Improving a minibinder against a NUDIX hydrolase

The target is a NUDIX hydrolase from the Terrabacteria group: MTNTADELTEQTVASRQLFNGRLLGLRIDTVRLPEGMEVTREIVEHPGAAAVVPLTDDGQVLLVRQWRHPIGAPSLEIPAGTLDGSESPEACAERELCEEIGFFPGSLHRLGAVYVSPGYSDEIIHLYVASKLQPAKRQPDLDENLQTVRMTLEDAVAACADGRLSDAKTITALLLTWQRQRYPAVDRSEHDARAPA

The starting binder is: MRRRLSFDELVDEIEEAFEEFMERKGLGEEDLEEAAEEFLEEIKDDAELLRAFVRFLAAKGISPEAIWRAYELYREVYRRERRR

Structure prediction before any mutation:
């Protein structure tokens, strides 16, 4: 019998890296289950991302439509991008907002974070909502292929339910933004225990 | 050993520093864009301070030109700090 504090823990016995790309890594871990059996886990490694809901003063959200090659289709999404080295998720959200739609936030509030698919990937996306948007000159990005789309927050929430939106981080962040507007005194980030510094 | 400021606290600190700067330079509210340009020289070597100043300018709605200028400098300094 092991004396672990968490009966769900799987202990890594071995790791084998299969691929290291510009964005993703792929590894196979051999793990020992709590009852002692050894199995393999296929793991996609990702550096993480930040995403931001841009709210205008008149109640619109700004979305981007872009080609998503893995699904072979355009996708309507909130601005987002991969974390860059030592960049904080908040700084990443600001940067992506500026680069993709040309606005800078006067206010940026953390909505939370989500694991994209924890059954096989460690990708985490930090979610923000931005307000007090100020115009800034957009920096050209020669490899960006996207269009800006505007709709009211109410319409965007309806689109989460009727299939016009299918991107998980976008749906999650829009619904959290909507909830926050209805219940501003009950913010999940304020009630959670914080990690030690 | 000093306590680390949260980013929001840093934005408050940069606002106070900017207001003090304006007072010492004899600049008023009608000079905000000019004052912002001059203040950048005070903080030009610290990417985190520059980012806080950009947020402050955006929160106050101080001119899109000043916001963009501060952001360009922030990105330049940020890239230099990563290479060092």
């Amino acid at each position: 019998m092991t004396n672990t504090a968490d009966e769900l823990t799987e202990q890594t016995v071995a790791s084998r890296q299969l691929f290291n790309g510009r964005l993703l890594g792929l590894r196979i871990d051999t793990v020992r289950l709590p009852e002692g059996m050894e199995v393999t886990r296929e793991i996609v490694e990702h550096p993480g991302a930040a995403a931001v809901v841009p709210l205008t003063d008149d109640g619109q959200v700004l979305l981007v439509r872009q080609w998503r090659h893995p699904i072979g289709a355009p996708s309507l999404e909130i601005p987002a991008g991969t974390l860059d080295g030592s960049e904080s998720p908040e700084a990443c959200a600001e940067r992506e907002l500026c680069e993709e739609i040309g606005f800078f936030p006067g206010s940026l509030h953390r909505l939370g974070a989500v694991y994209v698919s924890p059954g096989y990937s460690d990708e985490i996306i930090h979610l923000y909502v931005a307000s007090k948007l100020q115009p800034a000159k957009r920096q050209p990005d020669l490899d960006e292929n996207l269009q800006t789309v505007r709709m009211t927050l109410e319409d965007a929430v309806a689109a989460c339910a009727d299939g016009r939106l299918s991107d998980a981080k976008t749906i999650t962040a829009l619904l959290l933004t909507w909830q926050r507007q209805r219940y501003p005194a009950v913010d999940r980030s304020e009630h959670d225990a914080r990690a030690p510094a | 050993m000093r306590r680390r400021l949260s980013f929001d606290e840093l934005v408050d600190e940069i606002e106070e520093a900017f207001e003090e700067f304006m007072e010492r330079k004899g600049l008023g509210e009608e000079d905000l864009e000019e004052a912002a340009e001059e203040f950048l020289e005070e903080i030009k070597d610290d990417a985190e301070l520059l980012r806080a100043f950009v947020r402050f300018l955006a929160a106050k709605g101080i001119s899109p030109e000043a916001i963009w200028r501060a952001y360009e400098l922030y990105r330049e300094v940020y890239r230099r700090e990563r290479r060092r």

All structures and binding effects here are computational predictions; nothing is measured experimentally.

The starting design is the first incumbent, the best design so far. In its third helix, Arg51 forms salt bridges with target Glu90 and Glu94 and rests on Ala91; in its fourth, Glu65 grazes target Lys137. What binding outcome is expected of Arg51Tyr with Glu65Gln?

Result: Likely much impaired, with no reliable complex modelled. Tyrosine cannot pair charges with the glutamates, a plausible cause, though Glu65Gln may contribute.

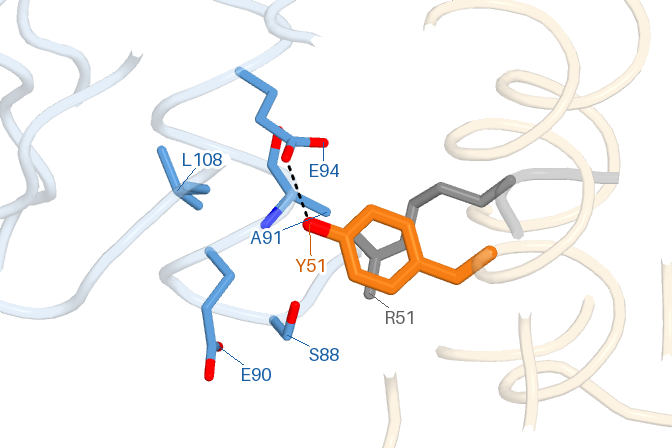
Arg51Tyr near target Glu90, Ala91 and Glu94, with the old side chain gray, the new one orange and target residues blue. These views use one predicted model apiece and draw its polar contacts as dashes; the discussion ignores those that don't recur across predictions.

The next variant combines Arg51Lys, at the same acidic patch, with Gly61Arg, at a loop residue that brushes target Gln134. Is it predicted to bind more tightly than the incumbent?

Result: No, far less tightly, and its placement is uncertain. Lysine keeps the charge but lacks arginine's reach and forked tip, while replacing glycine could strain the loop. Either might be responsible.

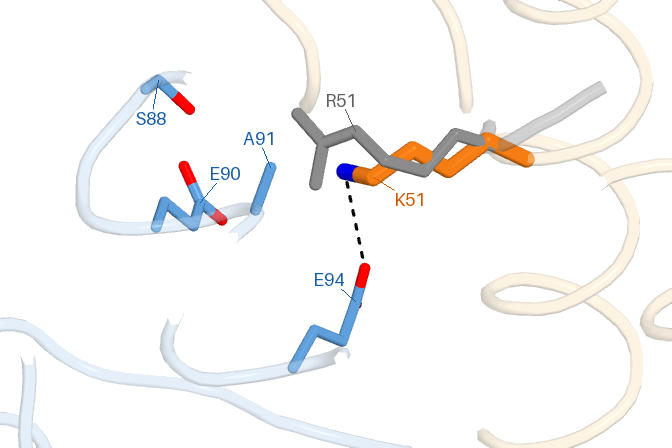
Arg51Lys beside target Glu90, Ala91 and Glu94.

Binder Val54, in the third helix, only just reaches target Phe104, which Tyr71 packs against from the fourth. Do Val54Phe and Tyr71Trp favour or disfavour modelled complex formation?

Result: Strongly disfavoured; no dependable binding mode emerges. Enlarging both side chains may overcrowd the space around Phe104.

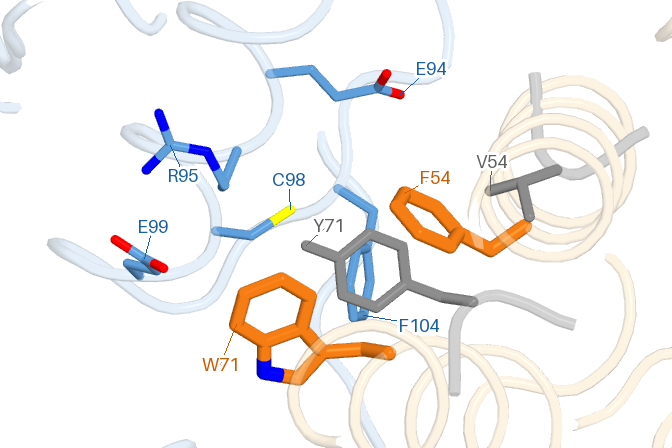
Val54Phe and Tyr71Trp around target Cys98 and Phe104.

In the binder's fourth helix, Trp68 lies against target Ala136 and Lys137, while Tyr78 hydrogen-bonds to the backbone of target Asp84 and touches Glu87. Are Trp68Glu and Tyr78Trp likely to make the binder stickier?

Result: Yes, predicted stickier, and this variant becomes the incumbent. Glu68 settles against target Lys137 and Arg138, whose positive charges may suit it. Trp78 gives up the hydrogen bond but spreads its larger ring over Asp84 and Glu87. Their contributions cannot be separated.

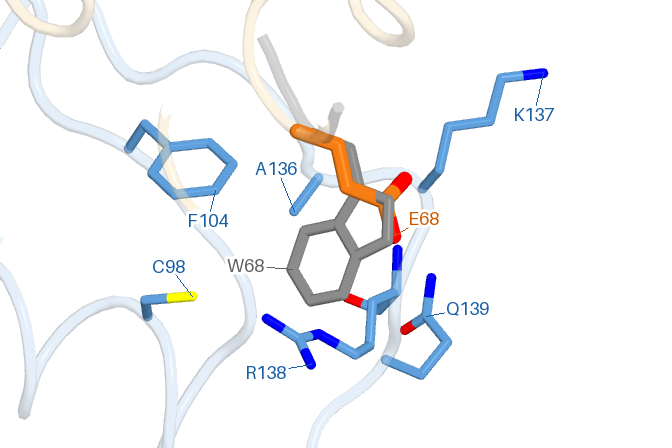
Trp68Glu beside target Ala136, Lys137 and Arg138.

Binder Val54 still makes only glancing contact with target Phe104. What predicted consequence does Val54Leu have for binding?

Result: Binding is expected to strengthen, so Leu54 joins the incumbent. It packs against Phe104, probably filling a hydrophobic gap that valine is too short to close. Nearby, binder Ala58 comes to rest on target Gln134, Ile67 trades Phe104 for Ala136, and Arg51 loses its bridge to Glu90.

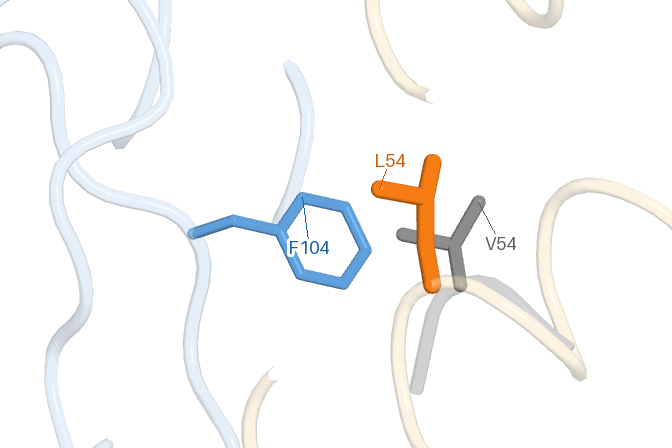
Val54Leu next to target Phe104.

In this incumbent, Glu68 leans on target Ala136, and the binder's loop residue Asp45 has no lasting target contact. True or false: Asp45Gly with Glu68Tyr strengthens predicted binding.

Result: True, and both mutations are carried forward. Tyr68 lies along target Pro135, Ala136, Lys137 and Arg138, and binder Glu65 gains a salt bridge to Arg138. Gly45 stays clear of the target, so the ring's broad packing is the likelier explanation, though neither mutation is tested alone.

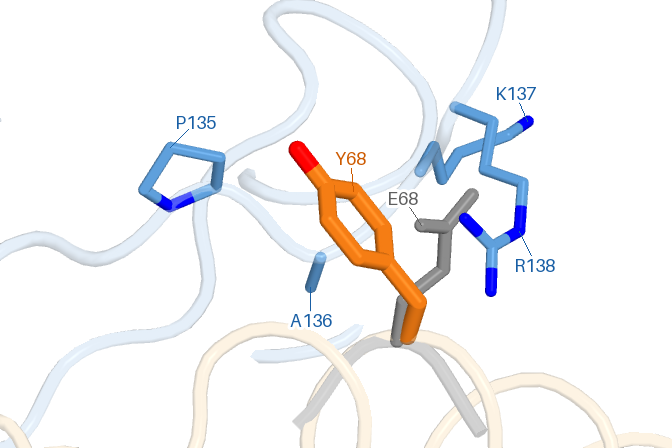
Glu68Tyr alongside target Pro135, Ala136, Lys137 and Arg138.

Binder Leu57, in the third helix, has no persistent target contact; Arg82, late in the fourth, forms a salt bridge with target Asp84. How are Leu57Met and Arg82Lys expected to compare with the incumbent?

Result: Likely comparable, and the incumbent stays. Met57 remains off the interface and Lys82 keeps the bridge, so little changes for the target.

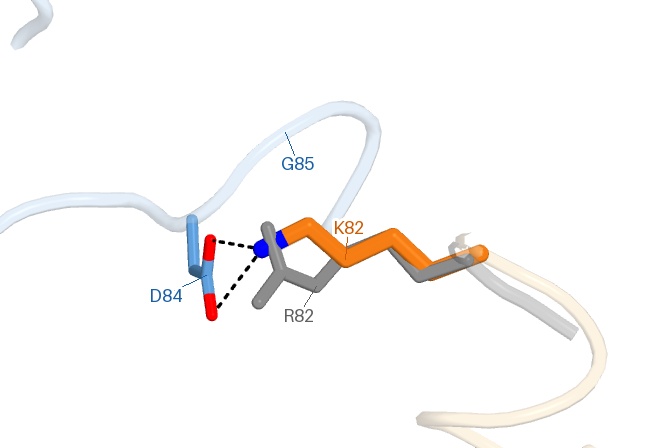
Arg82Lys near target Asp84 and Gly85.

Does Leu57Met alone, at that noncontacting position, give tighter predicted binding?

Result: No, about as tight, and it is not kept. Methionine also finds no steady partner on the target, which probably explains why the hydrophobic swap matters so little.

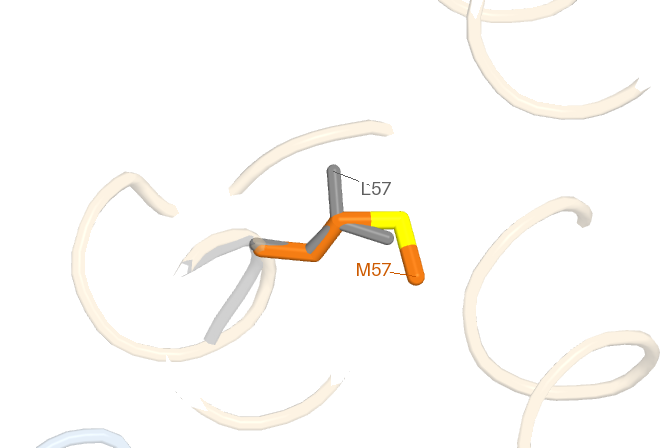
Leu57Met, with no target residue close enough to be drawn.

Binder Arg55, in the third helix, pairs with target Glu94 and lies against Gly106, while Arg82 pairs with Asp84. Is the computed complex favoured or disfavoured by Arg55Ala with Arg82Asn?

Result: Heavily disfavoured. Both salt bridges vanish and the binder shifts, leaving Ala55 skimming target Phe104 and Asn82 skimming Ser86. Binder Ala59 also leaves Gly106, and Tyr71 leaves Phe104. The charge pairs may hold the helices in register, but which matters more is unresolved.

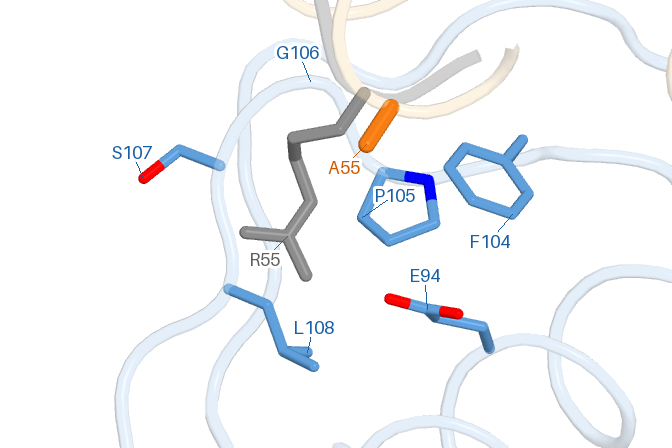
Arg55Ala near target Glu94, Phe104 and Gly106.

Is Arg82Lys alone, at the salt bridge to target Asp84, likely to make the binder stickier?

Result: No, predicted binding is about unchanged, and the incumbent keeps arginine. Lys82 preserves the bridge and packs against Asp84, suggesting that either positive side chain serves here.

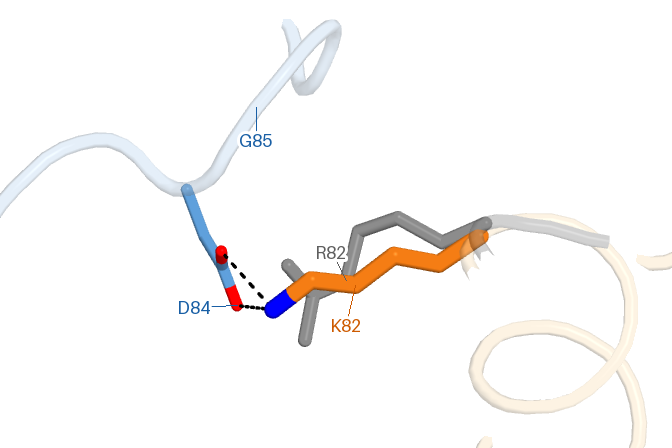
Arg82Lys beside target Asp84 and Gly85.

Binder Arg69, in the fourth helix, makes only fleeting contact with target Arg138. What consequence is Arg69Leu expected to have?

Result: Essentially none, so the incumbent stands. Leu69 is just as marginal a neighbour to Arg138. Removing a like charge might seem useful, but the position is probably too peripheral to matter.

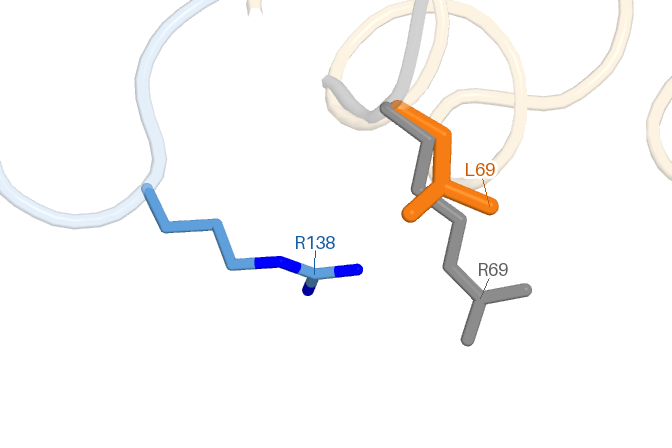
Arg69Leu near target Arg138.

Binder Arg51 now bridges to target Glu94 and rests on Ala91, while Ala59, further along the same helix, sits against Gly106. True or false: Arg51Tyr with Ala59Glu improves modelled binding.

Result: False; it is predicted to be much weaker, with no credible docking arrangement. The Glu94 pairing is no longer possible, and glutamate may be too large and charged for the spot against Gly106. Both could contribute.

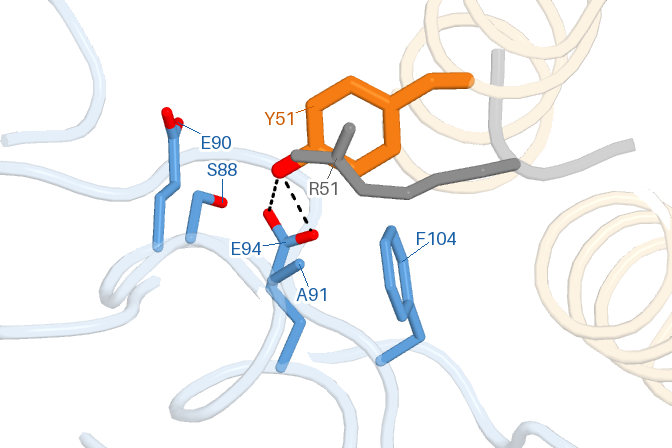
Arg51Tyr facing target Glu90, Ala91 and Glu94.

Binder Ala58, in the third helix, touches target Gln134, and Tyr71 nestles among target Cys98, Phe104, Ala136 and Lys137. What binding outcome is expected of Ala58His with Tyr71Ala?

Result: Likely severely impaired, and no trustworthy complex is found. Histidine may crowd a close approach to the target, while removing the tyrosine ring would hollow out a well-packed site.

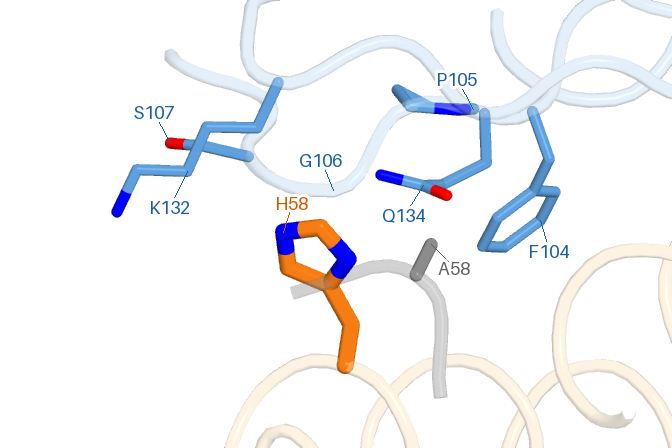
Ala58His near target Phe104, Gly106 and Gln134.

Does Ala58Leu alone, at that same contact with target Gln134, tighten predicted binding?

Result: No, it weakens it greatly, and the binder cannot be placed with confidence. This single mutation suggests that position 58 has little room, which also fits the histidine variant.

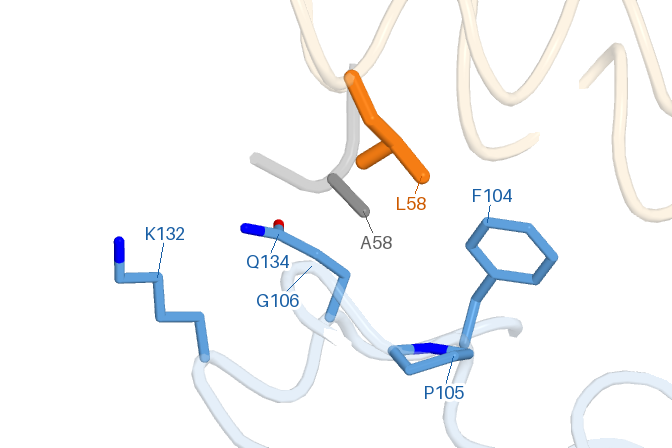
Ala58Leu near target Phe104, Gly106 and Gln134.

Binder Arg51 pairs with target Glu94, and Tyr68 covers the target stretch from Pro135 to Arg138. Do Arg51Met and Tyr68Trp favour or disfavour the predicted complex?

Result: Strongly disfavoured, without a convincing bound structure. Methionine is long but uncharged. Because the starting design docks with Trp68, losing Arg51 is the likelier cause, although the pair leaves this unproven.

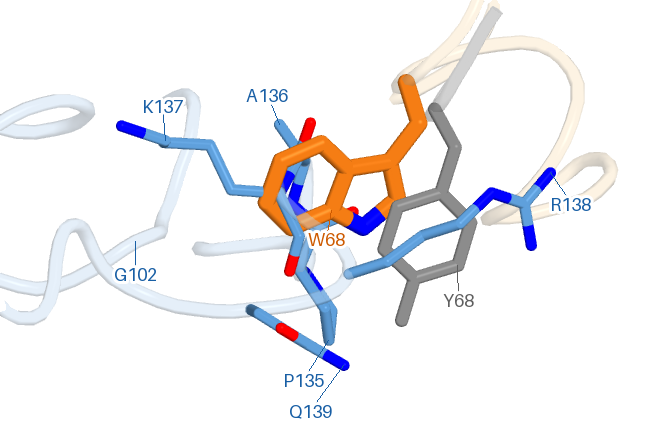
Tyr68Trp, laid onto the earlier design's pose, beside target Pro135, Ala136, Lys137 and Arg138.

The best design is the incumbent carrying Asp45Gly, Val54Leu, Trp68Tyr and Tyr78Trp relative to the start. It has a confidently modelled interface and is predicted to bind far better than the starting binder: MRRRLSFDELVDEIEEAFEEFMERKGLGEEDLEEAAEEFLEEIKGDAELLRAFLRFLAAKGISPEAIYRAYELYREVWRRERRR

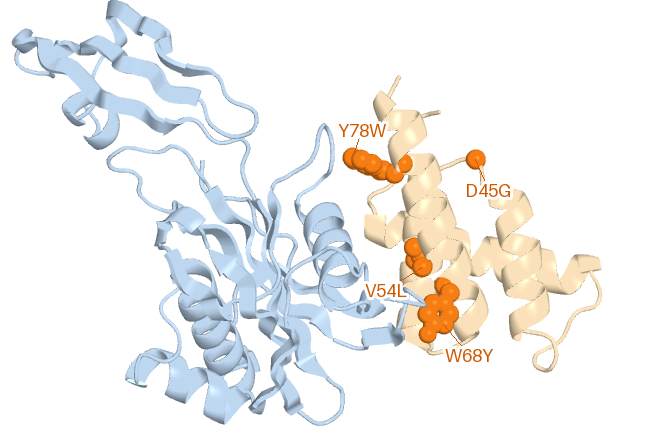
The whole final complex, target pale blue and binder pale orange, with side chains that differ from the start as orange spheres.

For this target, the predictions favour arginines at binder positions 51 and 55, facing target Glu94, and arginine or lysine at 82, facing Asp84. Every variant replacing Arg51 or Arg55 fares far worse, though each carries another mutation. Around target Phe104, they favour leucine at 54 and retaining tyrosine at 71. Tyrosine at 68 and glutamate at 65 suit the Pro135 to Arg138 stretch, and tryptophan at 78 fits against Asp84 and Glu87, although their individual contributions are uncertain. Positions 57 and 69 offer no gain from the mutations tried. The predictions argue for keeping position 58 small, and probably 59 too, and for avoiding larger aromatics at 54 and 71 together or the loss of positive charge opposite Glu94.